Mutating a minibinder against an IreB family protein

The binder covers the long C-terminal helix of its target, an IreB family regulatory phosphoprotein from Eubacteriales, along with neighbouring patches from earlier helices. Much of this surface is hydrophobic, with serines and charged side chains alongside. The binder is a helical protein of 81 residues.

Target: MTDAERLRLIYSALQERGYAPINQIVGFLLTGDPTYITNHNGARSLAGRINRSELLSEIVADYIQALVENKD

Starting binder: SAREIGRLILEAAKKTGQAAETLARLIPTMIPLIREQGIAVGEPFLKAFQQKRPFLREFFRENGLGETFARFEREIDEIMQ

Backbone model:
């Protein structure tokens, strides 16, 4: 299972539990604290298996690219 | 896909006027990871940062975070040496 697939499952689990999934995922990425992620559907266990450093690098790069594209 | 998550985070941050503050919180998390695990783990970030550095400098300055960005520039320059 890839980290992208783990993140999709985490997103779905958070959504099913009524969270704002992006806000919870940001909290997890910024802190490494898995308690941002619900226990629902094993999502917290999936978060523990994510290579946070690689995923974070790609996410921040994507954020920068999107920021440049959306200037103006 | 996972590569679209950065765009989704930006969209959420813009709704509250926090696009600069959110990036200012994300960048510092990269620095210790790169120092501990090496440049290859941060390559997507480092490439984007270097390619867009003039844009980012102005963006942070416009949002009152010019000194914060100057610190990021120094730390990243040290890592890249």
């Amino acid at each position: 299972m890839t980290d992208a697939e783990r993140l999709r499952l985490i997103y779905s689990a958070l959504q099913e539990r009524g969270y704002a999934p992006i806000n919870q995922i940001v909290g997890f990425l910024l802190t490494g604290d898995p308690t941002y992620i619900t226990n629902h559907n094993g999502a917290r266990s999936l978060a523990g298996r994510i290579n946070r450093s690689e995923l974070l690098s790609e996410i921040v790069a994507d954020y920068i690219q999107a920021l440049v594209e959306n200037k103006d | 896909s996972a590569r679209e998550i950065g765009r989704l985070i930006l969209e959420a941050a813009k709704k509250t006027g926090q696009a600069a503050e959110t990036l200012a919180r994300l960048i510092p998390t990269m620095i210790p990871l790169i120092r501990e695990q090496g440049i290859a783990v941060g390559e997507p970030f480092l490439k984007a940062f270097q390619q867009k550095r003039p844009f980012l400098r102005e963006f942070f300055r416009e949002n009152g975070l010019g000194e914060t960005f100057a610190r990021f520039e120094r730390e990243i320059d040290e890592i890249m040496q």

Every structure and every effect on binding described here comes from computation rather than measurement, and is at best an informed guess. Mutations are always in the binder, and each mutant is compared with the parent, the best design up to that point.

If L8I and R25Y go ahead, the parent is predicted to remain the better binder. Position 8 touches target Ile22 with either side chain, and the new Tyr25 lies against target Leu30, which the arginine only grazed. However, binder Leu26 loses Leu30, and binder Val41 loses its backbone hydrogen bond to target Ser57. The tyrosine may simply displace a useful neighbour.

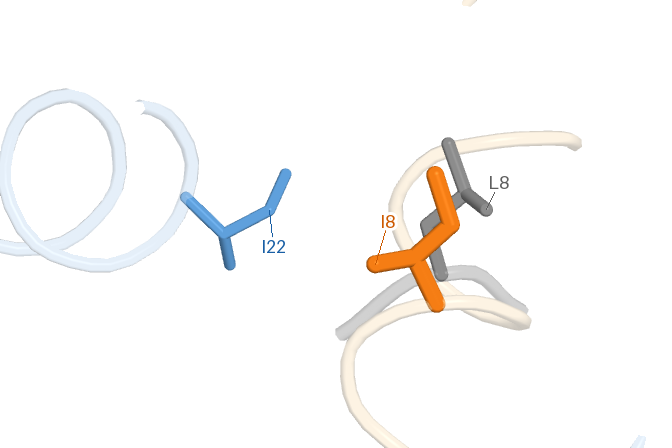
L8I beside target Ile22, with the old side chain gray, the new one orange and target residues blue. These views use one predicted model apiece and draw its polar contacts as dashes; some don't hold up in repeat predictions, and the text doesn't count them.

L23F and T29Y: predicted binding deteriorates sharply versus the parent. Binder Leu23 rests on target Tyr63 and Ile64, while Thr29 brushes target Leu30 and Leu56. The mutant cannot be placed reliably on the target, so its contacts are unknown. One or both rings may be too bulky for this face of the second helix.

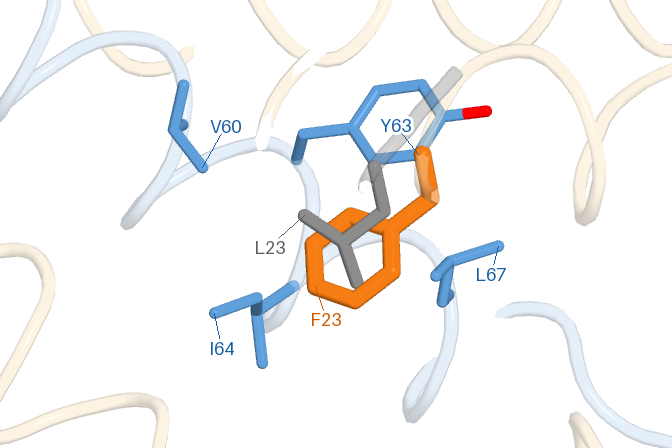
L23F with target Val60, Tyr63, Ile64 and Leu67.

The T22L, P44A mutant is expected to bind better and becomes the parent. Binder Thr22 sat against target Tyr63, whereas leucine lightly touches Val26, Leu30 and Tyr63. Ala44 keeps the proline's contact with target Glu58 and adds a backbone hydrogen bond to Ser57, plausibly because alanine has the amide hydrogen that proline lacks. Elsewhere, binder Ile9 gains target Ile22 and Thr29 gains target Leu56, although binder Gly6, Arg7 and Val41 lose backbone hydrogen bonds.

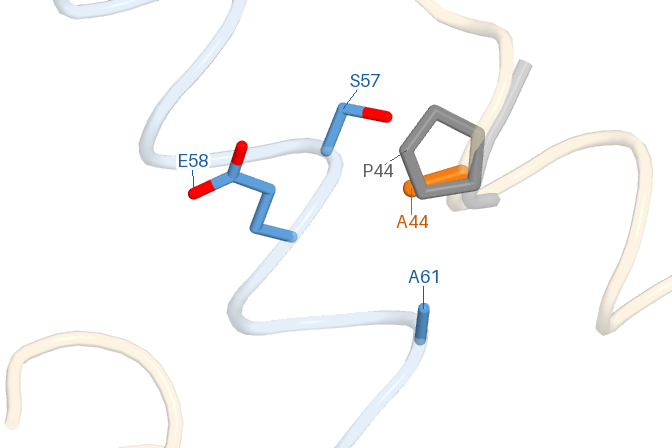
P44A with target Ser57, Glu58 and Ala61.

Following R7I, Q37N and E43T, the modelled complex shows essentially unchanged binding, and the parent stays. Binder positions 7 and 43 only skim target Ala66 and Ser57, respectively, before and after. The shorter Asn37 gives up the glutamine's hydrogen bond to target Ser53, while binder Val41 regains its bond to Ser57. These changes may cancel out.

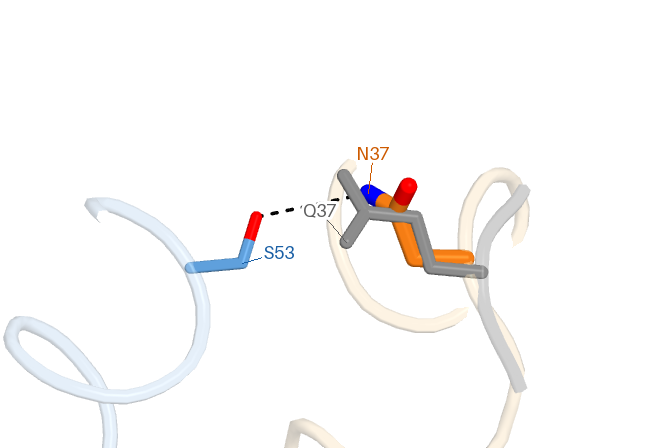
Q37N beside target Ser53.

With A13H and K52L, predicted affinity falls steeply. Binder Ala13 lies just within reach of target Tyr63, and Lys52 stretches across target Ile64 and Val68. No dependable binding arrangement emerges for the mutant. Histidine may crowd the tyrosine, or leucine may be a poor substitute for the lysine's long, flexible chain.

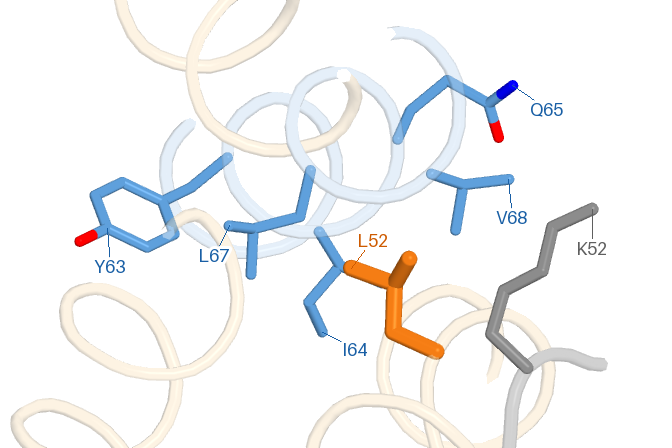
K52L, laid onto the parent's pose, with target Tyr63, Ile64, Gln65, Leu67 and Val68.

If G42K, A48L and F55L go ahead, the parent is expected to bind far better than the mutant. All three alter the third helix, where Gly42 hydrogen-bonds through its backbone to target Ser57, Ala48 fits against the target helix at Ala61, and Phe55 covers target Leu67, Val68 and Lys71. The mutant's position is uncertain, but enlarging two small, closely placed residues could push the helices apart.

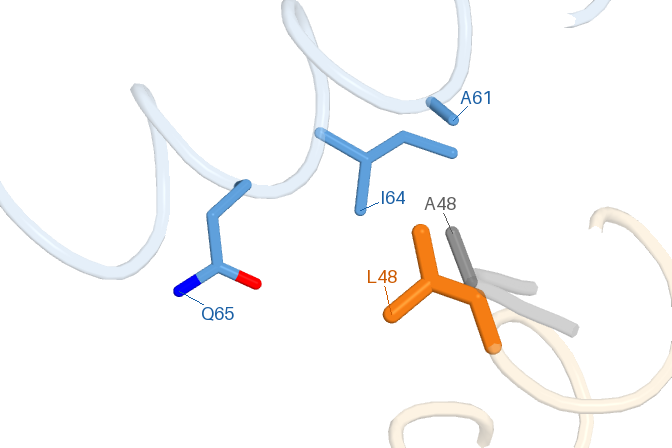
A48L, laid onto the parent's pose, with target Ala61, Ile64 and Gln65.

A2G, V41W and F59M: computed binding is much weaker than the parent's. Binder Ala2 touches target Ala4, Val41 sits on target Ser53 and Glu54, and Phe59 meets target Leu67. The mutant finds no convincing fit. Tryptophan is a large addition at a compact site, though the trimmed side chain at position 2 or the lost ring at 59 could also matter.

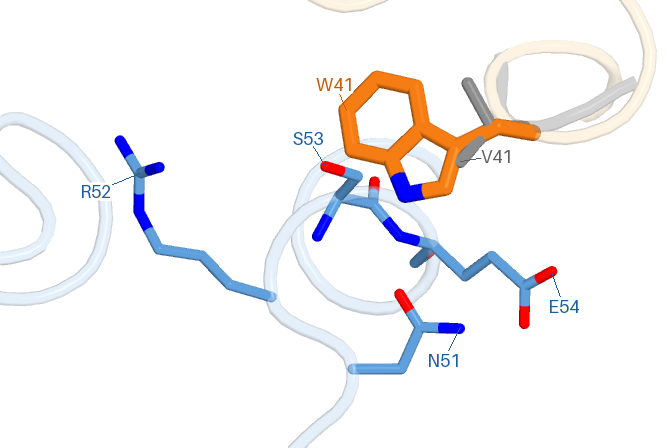
V41W, laid onto the parent's pose, with target Asn51, Arg52, Ser53 and Glu54.

The A2F, L10Y mutant is predicted to bind better, and both mutations carry forward. Tyr10 keeps the leucine's contacts with target Tyr63, Ala66 and Leu67 and extends to Asn70. A ring tipped with a hydroxyl suits a hydrophobic patch with a polar edge. Binder Leu26 also gains Tyr63, and binder Glu62 forms a salt bridge with target Lys71. Phe2 loses the contact with target Ala4 and settles nowhere else, so the tyrosine is the likelier contributor, although it is not tested alone.

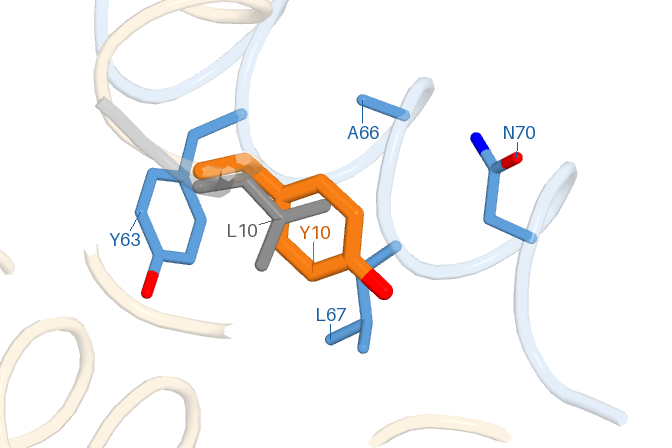
L10Y with target Tyr63, Ala66, Leu67 and Asn70.

Following F2V, G6A and K14R, the complex shows improved binding in the model, making this mutant the parent. Unlike the phenylalanine, Val2 nestles among target Ala4, Leu55, Glu58 and Ile59. Ala6 turns glycine's glancing approach into real contact with target Ile59 and Asp62, and alanine also generally favors a helix. Binder Ile9 now reaches Ile59 too. Arg14 has no lasting partner, where lysine grazed target Asn70, and the Leu26 and Glu62 contacts just gained disappear. Closer packing around target Ile59 is the most plausible benefit.

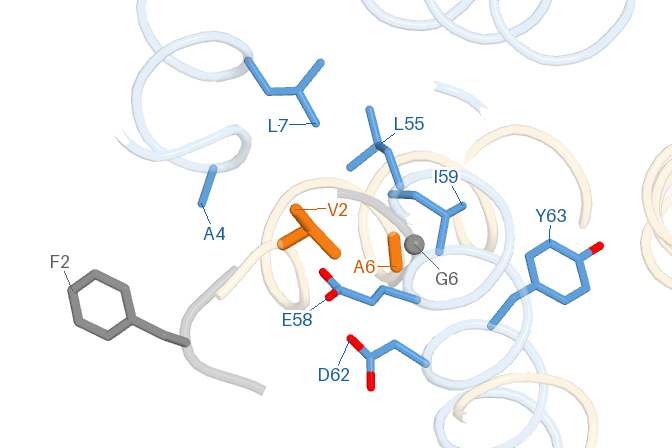
F2V and G6A, with the old binder laid onto the new pose, near target Ala4, Leu7, Leu55, Glu58, Ile59, Asp62 and Tyr63.

With L8I and F55I, the binder's expected affinity falls. Leu8 in the parent spans target Tyr11 and Ile22, but isoleucine reaches only Ile22. Ile55 retains target Val68 and Lys71 while losing Leu67, and binder Gly42 loses its hydrogen bond to target Ser57. Both replacements remain hydrophobic, which suggests that shape and reach matter too.

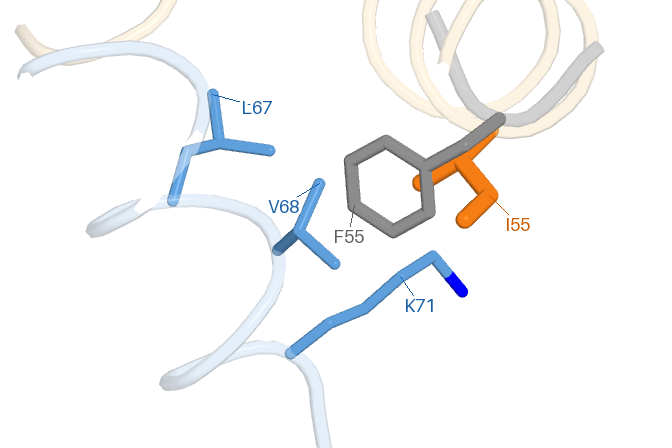
F55I with target Leu67, Val68 and Lys71.

If I5A, Y10L and F55Y go ahead, the parent is predicted to be the better binder by a wide margin. Ile5 contacts target Leu7, Tyr11 and Ile59, whereas alanine hardly reaches Leu7. Leu10 gives up target Asn70, and Tyr55 misses target Leu67 despite keeping a ring. Binder Ile9 also loses Ile59, and the backbone bonds from Gly42 and Ala44 to target Ser57 vanish. The losses are too widespread to assign to one mutation.

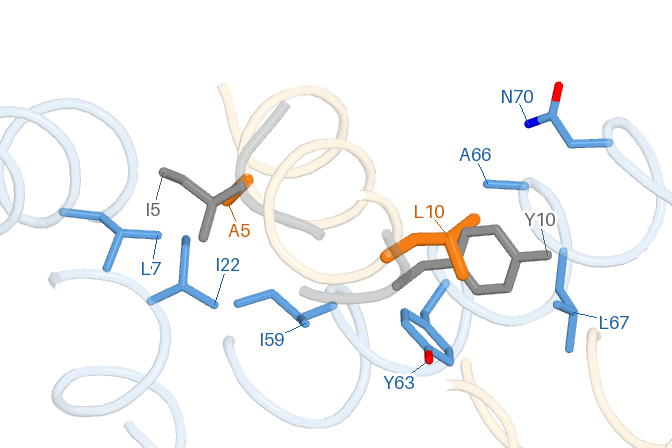
Y10L and I5A with target Leu7, Ile22, Ile59, Tyr63, Ala66, Leu67 and Asn70.

L8V and F45L: modelled binding weakens versus the parent. Val8, like isoleucine before it, keeps target Ile22 but misses Tyr11. Leu45 preserves the backbone bond to target Ser57 and the contact with Val60, but falls short of Ile64, which the phenylalanine reaches. Binder Ile5 also slips off target Ile59. The smaller side chains appear to leave hydrophobic surface uncovered.

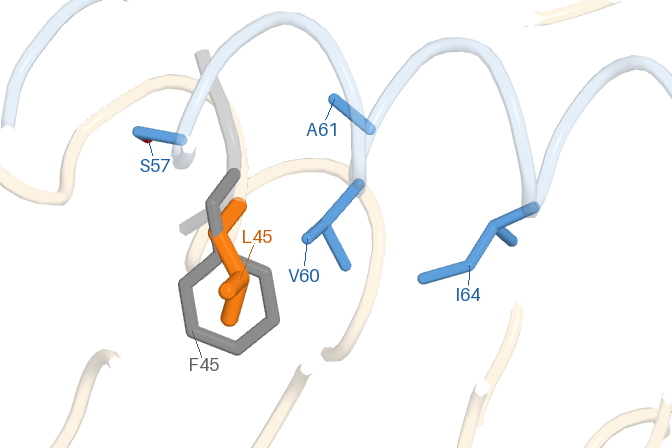
F45L with target Ser57, Val60, Ala61 and Ile64.

The A48V, F59S mutant is expected to bind far worse and is set aside. Val48 adds target Ile64 to the alanine's contact with Ala61, but Ser59 abandons target Leu67. Trading a large hydrophobic ring for a small polar group may cost both that contact and packing within the binder. Valine could also strain the helix, so an added contact is no guarantee of benefit.

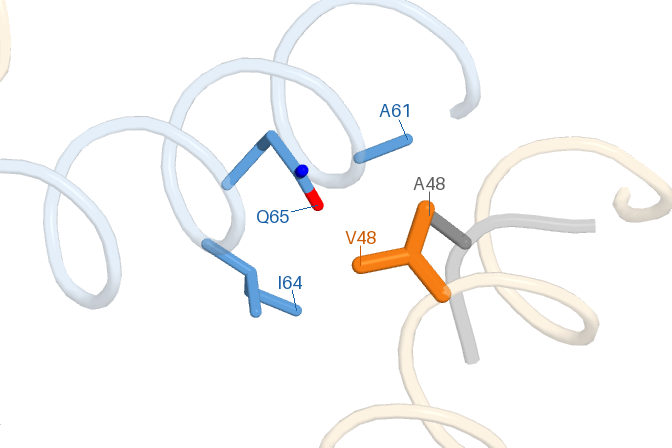
A48V with target Ala61, Ile64 and Gln65.

Following R3E and K52L, the complex shows severely impaired binding in the prediction. Binder Arg3 lies against target Asp62, so glutamate would bring like charges together. Lys52 again gives way to leucine over target Ile64 and Val68, and again no trustworthy arrangement results. The repetition casts suspicion on K52L, although it has a companion mutation each time.

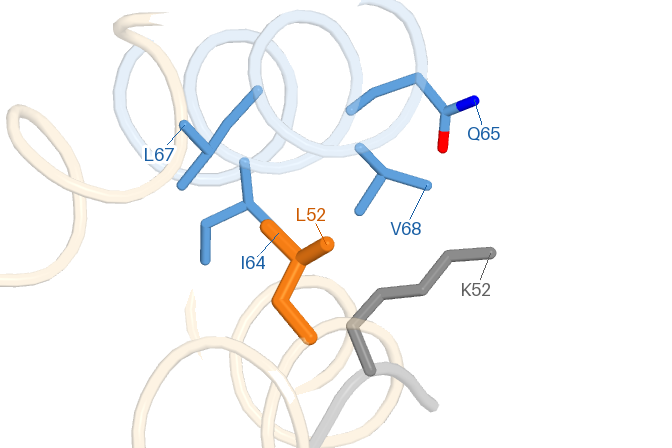
K52L, laid onto the parent's pose, with target Ile64, Gln65, Leu67 and Val68.

With Y10R, L33V and F49Q, computed affinity drops a long way. Binder Tyr10 covers the patch from target Tyr63 to Asn70, Leu33 rests on target Ser53, and Phe49 only brushes target Ile64. The mutant has no reliable placement. Arginine brings charge to a largely hydrophobic patch, and Phe49 may support the binder's own fold.

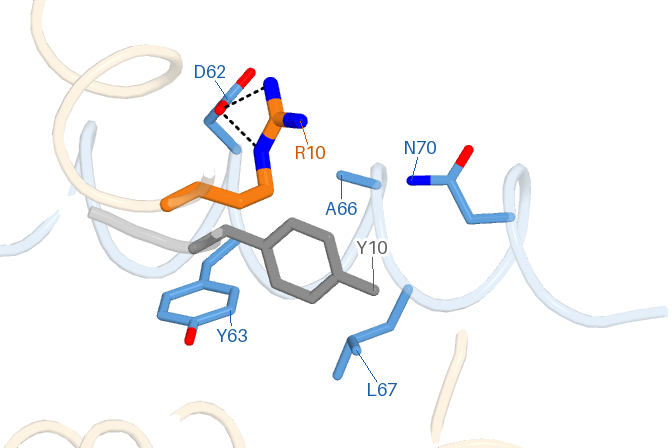
Y10R with target Asp62, Tyr63, Ala66, Leu67 and Asn70.

If V2N and F55V go ahead, the parent is predicted to stay the stronger binder. Asn2 hydrogen-bonds to target Glu58 and keeps Leu55 and Ile59, but loses Ala4. Val55 retains only target Val68. Binder Glu62 recovers its salt bridge to target Lys71, while binder Ile9, Thr29 and Gly42 lose their contacts with target Ile59, Leu30 and Ser57, respectively. The new polar interactions apparently do not repay the lost packing.

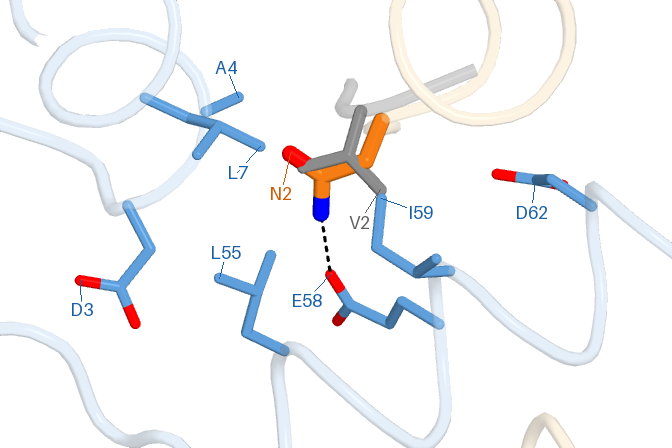
V2N with target Asp3, Ala4, Leu7, Leu55, Glu58, Ile59 and Asp62.

L26N and A48V: expected binding deteriorates greatly versus the parent. Binder Leu26 sits between target Leu30 and Val60, where an asparagine amide would find few hydrogen-bonding partners. Valine once more enlarges binder position 48 opposite target Ala61. The mutant's contacts cannot be established, and either change could be responsible.

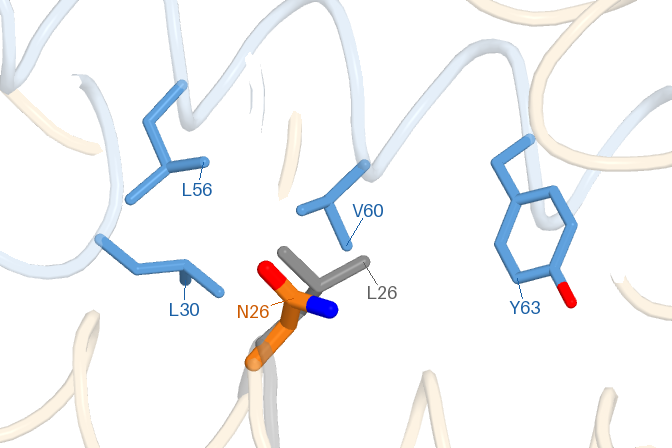
L26N with target Leu30, Leu56, Val60 and Tyr63.

The A12S, F55A, F59L mutant is predicted to bind worse and is not kept. Ser12 meets target Ile22 more closely than alanine did. Ala55 touches only target Val68, but Leu59 spreads over Leu67, Val68 and Lys71, and binder Leu56 also gains Val68. These neighbours seem to fill part of the space that Phe55 vacates. In the first helix, however, binder Ile5 and Ile9 both lose target Ile59.

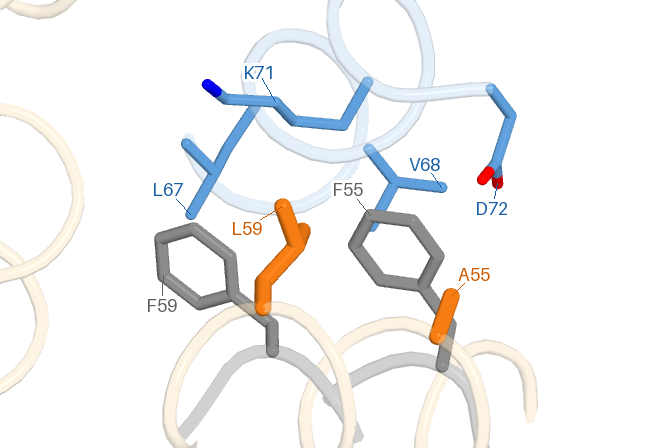
F55A and F59L with target Leu67, Val68, Lys71 and Asp72.

Following I9T, K52R and F55E, the modelled complex shows greatly impaired binding. Thr9 keeps target Ile22 and Val26 but loses Ile59 and Tyr63, and Glu55 holds only target Val68. Arg52 preserves the lysine's contacts and adds a hydrogen bond to target Gln65, as does binder Gln51. Meanwhile, binder Ile5 leaves Ile59, and Gly42 and Ala44 lose their bonds to target Ser57. Making two hydrophobic positions polar probably outweighs the new hydrogen bonds.

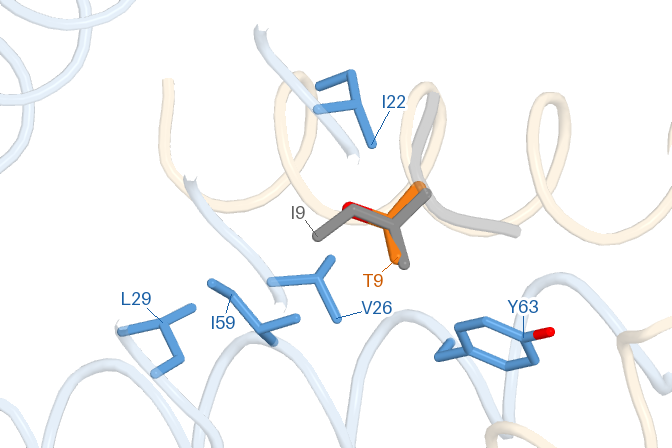
I9T with target Ile22, Val26, Leu29, Ile59 and Tyr63.

The best design overall is the parent obtained with F2V, G6A and K14R. It differs from the start by A2V, G6A, L10Y, K14R, T22L and P44A, and is predicted to bind far better, with a confidently modelled interface.

Final binder: SVREIARLIYEAARKTGQAAELLARLIPTMIPLIREQGIAVGEAFLKAFQQKRPFLREFFRENGLGETFARFEREIDEIMQ

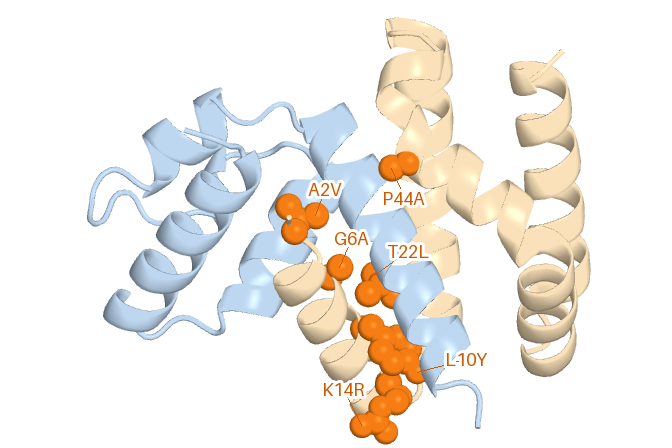
The final complex, with the target pale blue, the binder pale orange and the side chains that differ from the start as orange spheres.

Because the mutations come in groups, the preferences at single positions remain inferences. The predictions favor hydrophobic coverage of the target's long helix from several sides. At the binder's N-terminal end, compact Val2 and Ala6 join Ile5 and Ile9 around target Ile59, Leu8 reaches target Tyr11 and Ile22, and Tyr10 spans target Tyr63 to Asn70. In the second helix, leucines at 22, 23 and 26 cover target Leu30, Val60, Tyr63 and Ile64.

In the third helix, the predictions favor small residues at 42, 44 and 48, with backbone hydrogen bonds from Gly42, Ala44 and Phe45 to target Ser57. Phe45, Phe55 and Phe59 provide broad surfaces for target Val60, Ile64, Leu67 and Val68, supported by the long chain of Lys52. Every mutant that replaces Phe55 is predicted to bind worse. The changes to avoid are added bulk where the helices come close, shorter or polar side chains on the hydrophobic patches, and new hydrogen bonds bought at the expense of that packing.